# Fitting a nanobody to the strands of CcmA

A surface built from β-strands poses a mixed chemical problem: a binder must cover hydrophobic side chains while finding partners for the charges and polar groups beside them. Here that surface belongs to cell shape determination protein CcmA from Bacteroidota, and the binder is a nanobody.

Target sequence: MKKKVGVMADSPDRLNVIVEGSKIIGDFIAESNVRIDGEIQGNVSSSAKIVIGQTGTITGNLICADADVEGRIEGTLKVEGLLTLRSKAKVTGEIVTAKIQIEEGAEFSGQCKMSNFSSETATSRSKENSLQEDVVY

Starting nanobody, the first lead: EVQLVESGGGLVQPGRSLTLSCAASGFISDSDFMGWYRQAPGKQRELVAAILLVVTIYADSVKGRFTISRDNAKNSIYLQMNSLRPEDTALYYCARERWSRGSGWSVVWGQGTQVTVSS

All structures and binding outcomes here are computed, not measured. Residues are numbered sequentially along each chain, without an antibody scheme, and every mutation is in the binder.

## CDR3 and CDR1

Mutant 1 carries W99Y and R101S. W99 rests against target E74 and G75, while R101 grazes target Q41 and T59. Does the pair leave predicted binding unchanged?

Result: No, predicted binding goes down. The mutant has no reliable pose, so contacts cannot show which mutation is responsible.

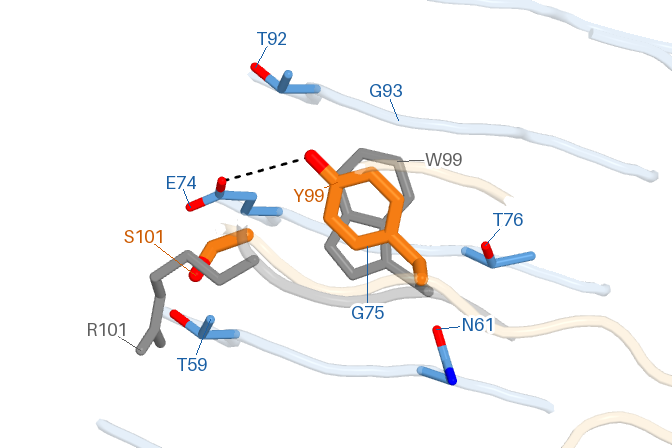
W99Y and R101S near target T59, E74 and G75, with old side chains gray, new ones orange and target residues blue. Only one of the repeated predictions is pictured each time, with dashes for its possible hydrogen bonds; the description keeps to bonds found in a majority of the models.

Mutant 2 combines S31I with R101A. S31 lightly touches target D27, N43 and N61, and R101 is similarly peripheral. True or false: this mutant is predicted to outperform the current lead.

Result: False, it is predicted to underperform. Its placement is uncertain. Both mutants so far shorten R101, hinting that a small side chain is unhelpful there.

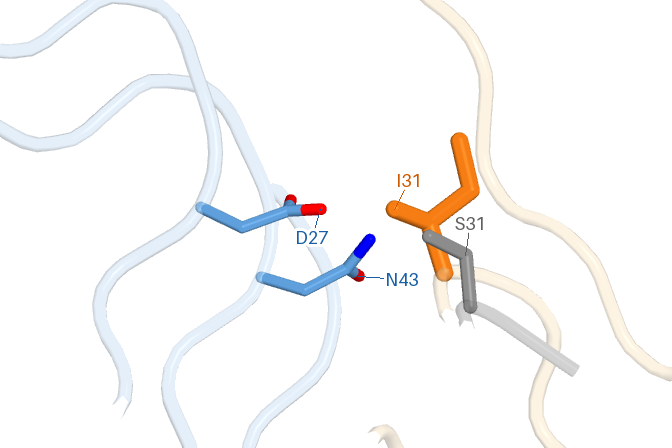
S31I beside target D27 and N43.

## Around target K78

Mutant 3 makes I57N and Y58F. I57 lies against target I63, K78 and E80, and the backbone of Y58 hydrogen-bonds to E80. Is the pair expected to enhance or reduce affinity?

Result: It is expected to reduce it. No dependable pose emerges. Phenylalanine can make the same backbone bond, so the loss of isoleucine's nonpolar packing seems the likelier cause.

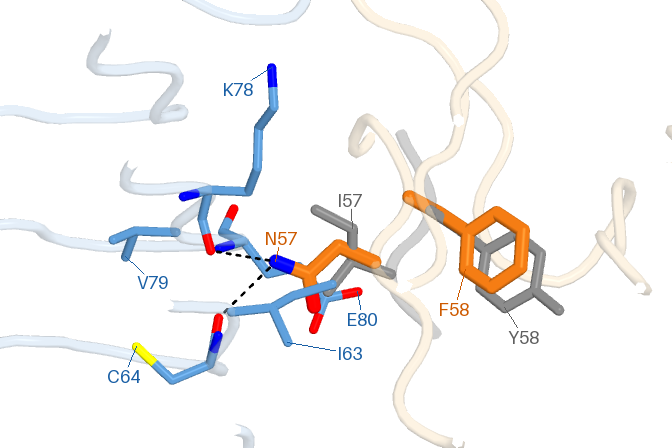
I57N and Y58F near target I63, K78 and E80.

Mutant 4 introduces F33T and W105R. F33 covers target N61, I63, T76 and K78, while W105 meets target T76 and E94. True or false: these mutations strengthen predicted binding.

Result: True, predicted binding improves, and this becomes the current lead. T33 keeps only the K78 contact, and R105 forms a salt bridge with target E94. Charge pairing may help, as may reduced bulk at position 33, but neither is tested alone.

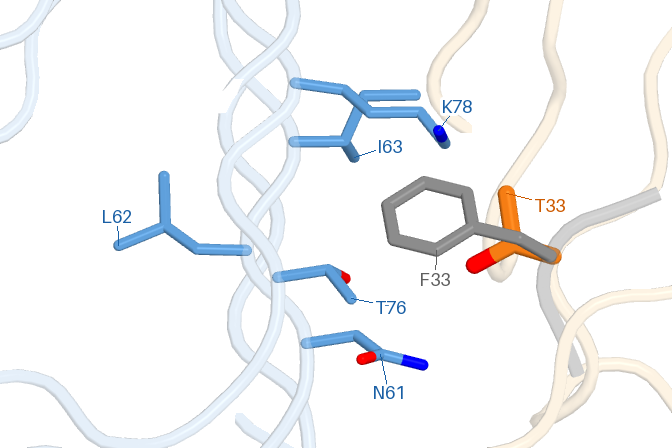
F33T near target N61, I63, T76 and K78.

## CDR2 and the neighboring loops

Mutant 5 carries S31K and V55I. In the current lead, S31 hydrogen-bonds to target D27 and makes a backbone hydrogen bond with N43. V55 nestles against target S45, S46, S47 and I63. How does the pair alter the modelled interaction?

Result: The modelled interaction is diminished. The new contacts are uncertain, but either larger side chain could crowd a close fit.

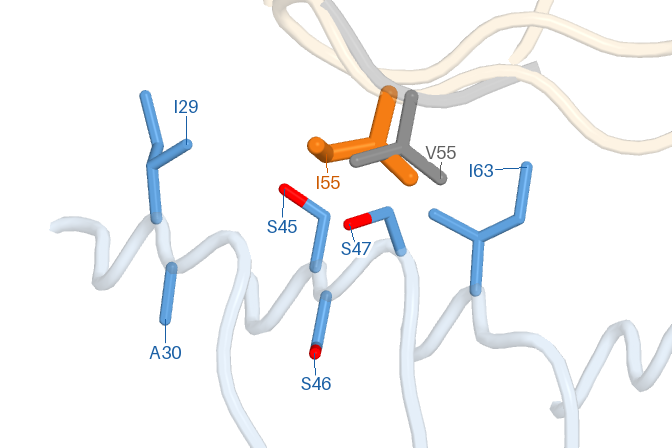
V55I beside target S45, S46, S47 and I63.

Mutant 6 pairs L52D with W99H. L52 sits against target N43, N61, L62 and I63, and W99 now spans target T59, G60, E74 and G75. Does predicted binding stay the same?

Result: No, it is predicted to fall sharply. There is no trustworthy pose, though burying aspartate's charge in place of leucine would plausibly be costly.

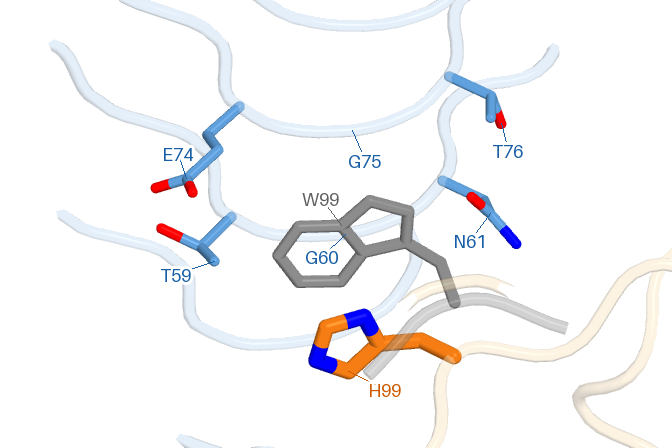
W99H, overlaid on the current lead's pose, near target T59, G60, E74 and G75.

Mutant 7 combines L52D with I57L, replacing two side chains that both touch target I63. True or false: it is expected to bind better than the current lead.

Result: False, it is expected to bind less well. Its position on the target is unresolved. Aspartate is again suspect, although leucine's different branching at position 57 may also matter.

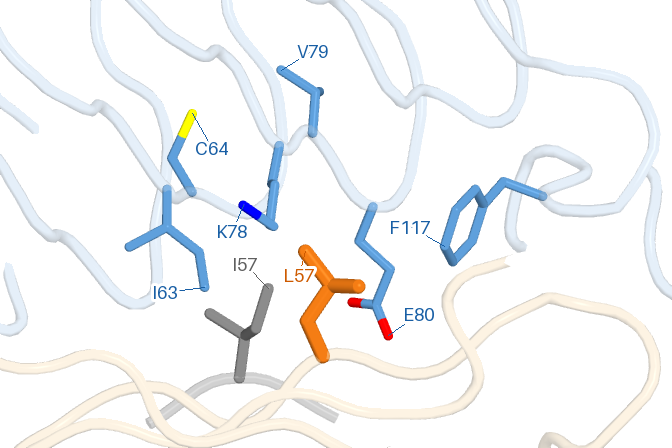
I57L near target I63, K78 and E80.

Mutant 8 makes L52Y and V55L. The original residues share target I63, with V55 also reaching target S45 through S47. Should the pair be expected to raise or lower affinity?

Result: It is expected to lower it greatly. No convincing pose is found. Both replacements are larger, suggesting that there is little spare room here.

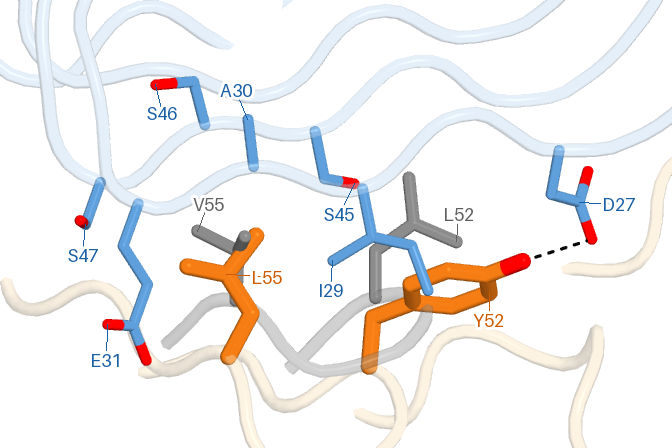
L52Y and V55L near target D27, I29 and S45 through S47.

Mutant 9 introduces I57Y and W99N. I57 contacts target I63, K78 and E80, while W99 covers the patch around target G60 and G75. Does the pair loosen the binder's predicted hold?

Result: Yes, the predicted hold is much reduced. Without a reliable pose, one can only infer that tyrosine crowds its site or that asparagine covers too little surface.

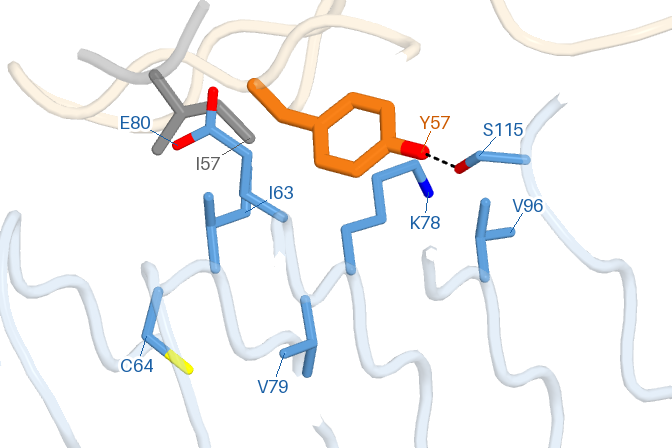
I57Y beside target I63, K78 and E80.

Mutant 10 carries S31Q and L52V. S31 bonds to target D27 and N43, and L52 leans on target N43 and N61 through I63. True or false: the pair strengthens computed binding.

Result: False; computed binding gets far weaker. The geometry is uncertain. Valine may fall short of leucine's contacts, and glutamine may be too long for serine's place.

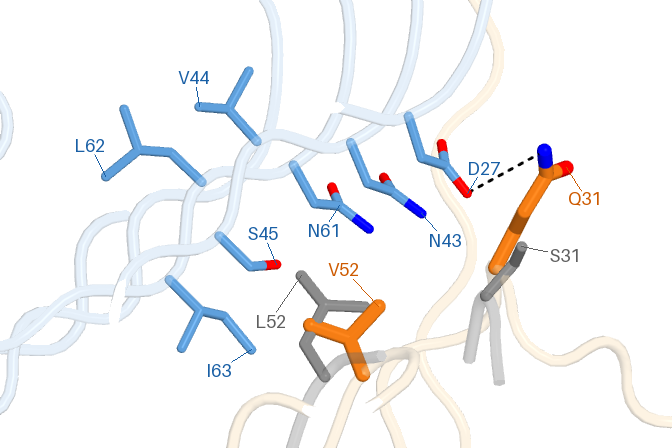
S31Q and L52V near target D27, N43, N61 and I63.

Mutant 11 makes L53S and V55S. L53 rests on target D27 and I29, and V55 on target I63 and S45 through S47. What happens to the predicted interaction?

Result: It is predicted to weaken. No clear pose emerges, but two small polar residues probably give up useful packing against the target's isoleucines.

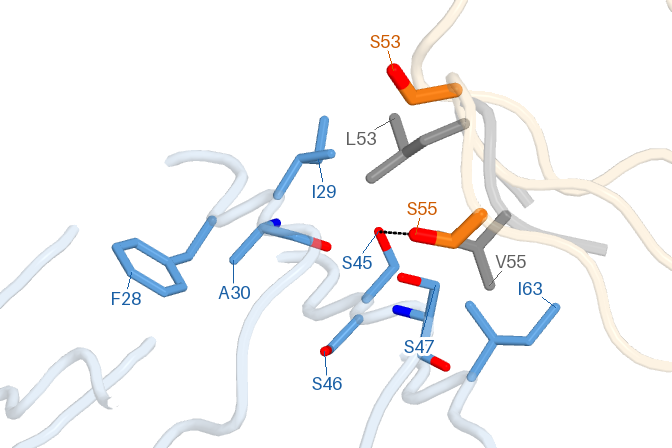
L53S and V55S near target I29, S45 and I63.

Mutant 12 combines L53Y with W99Y. L53 touches target D27 and I29, while W99 touches target T59, G60, E74 and G75. Is predicted binding left unchanged?

Result: No, predicted binding rises greatly, and both mutations join the current lead. Y53 preserves leucine's packing and adds a hydrogen bond to target D27. Y99 keeps target T59 and G60 but trades E74 and G75 for G42 and N43. Elsewhere, binder L52 exchanges target N61 for S45, binder R101 gains target I25, and binder S31 loses its bond to D27.

Tyrosine plausibly suits position 53 by offering a ring to I29 and a hydroxyl to D27. W99Y also appears in the weaker mutant 1, so its value may depend on context, and neither mutation can take sole credit.

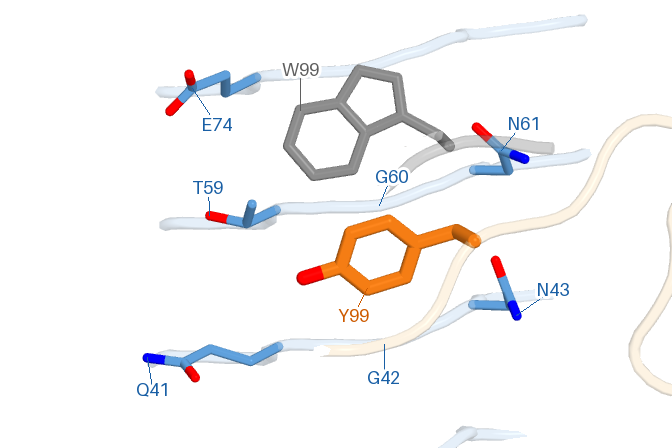
W99Y near target G42, N43, T59 and G60.

## Charged residues and the rim

Mutant 13 introduces E97Q and R105F. E97 forms a salt bridge with target K78. R105 now lies against target G75 and hydrogen-bonds to T76. True or false: this mutant is predicted to outperform the current lead.

Result: False, it is predicted to fall far behind. Its pose is unreliable, but glutamine cannot keep the salt bridge and phenylalanine has no polar side chain, and either loss could matter.

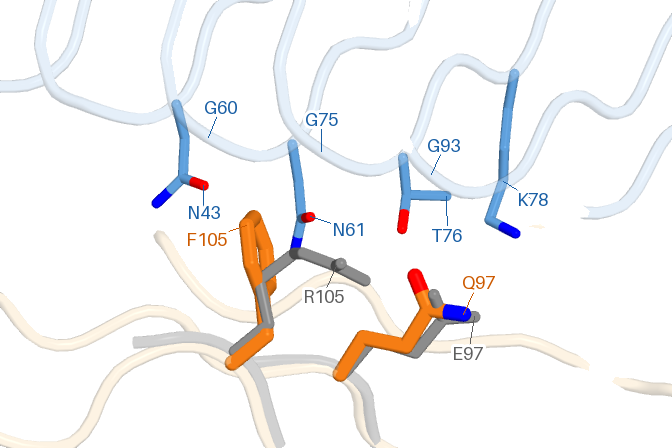
E97Q and R105F, overlaid on the current lead's pose, near target G75, T76 and K78.

Mutant 14 carries A59L and R101H. A59 just brushes target S115, while R101 contacts target I25 and Q41, hydrogen-bonding to the latter. Is the pair expected to be affinity-enhancing or affinity-reducing?

Result: It is expected to be enhancing, and both mutations are kept. L59 settles against S115, and H101 retains the I25 contact and the Q41 hydrogen bond. Leucine's longer reach may add packing while histidine preserves much of arginine's role.

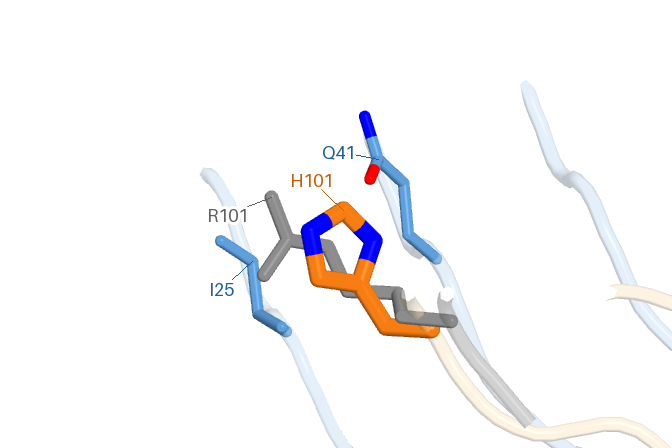
R101H beside target I25 and Q41.

Mutant 15 pairs I57L with R98D. I57 still meets target I63, K78 and E80, whereas R98 only skims target N61. Does the pair reduce the predicted hold on the target?

Result: Yes, the predicted hold is greatly reduced. No dependable pose results. I57L again accompanies a loss, but the charge reversal could also disturb CDR3.

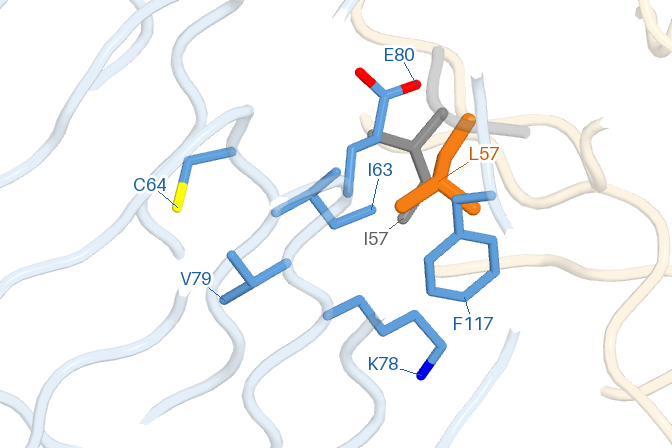
I57L among target I63, K78 and E80.

## The whole interface

The best design is mutant 14, which carries F33T, L53Y, A59L, W99Y, R101H and W105R. It is predicted to bind far better than the start, and its interface is modelled with confidence.

Final sequence: EVQLVESGGGLVQPGRSLTLSCAASGFISDSDTMGWYRQAPGKQRELVAAILYVVTIYLDSVKGRFTISRDNAKNSIYLQMNSLRPEDTALYYCARERYSHGSGRSVVWGQGTQVTVSS

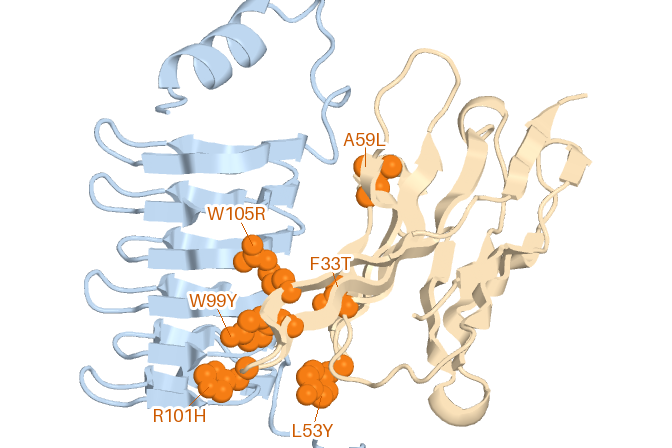
The final complex, with the target pale blue, the binder pale orange and side chains changed from the start as orange spheres.

The predictions favor a closely fitted aliphatic core of binder L52, V55 and I57 around target I63. Polar contacts surround it: binder E97 and Y37 engage target K78, binder K63 and the Y58 backbone engage target E80, and binder S31 makes a backbone hydrogen bond with target N43. Farther out, they favor rings that can both pack and hydrogen-bond, with Y53 at target D27 and I29, Y99 near target G42 and N43, and H101 at target I25 and Q41. Binder T33, L59 and R105 also accompany gains, although R105 ends up against target G75 without its earlier salt bridge.

The predictions disfavor resizing the core or making it polar, enlarging S31, shrinking position 101 to serine or alanine, and neutralizing E97 and R105 together. Because every mutation is tested with a partner, these preferences for single positions remain inferences.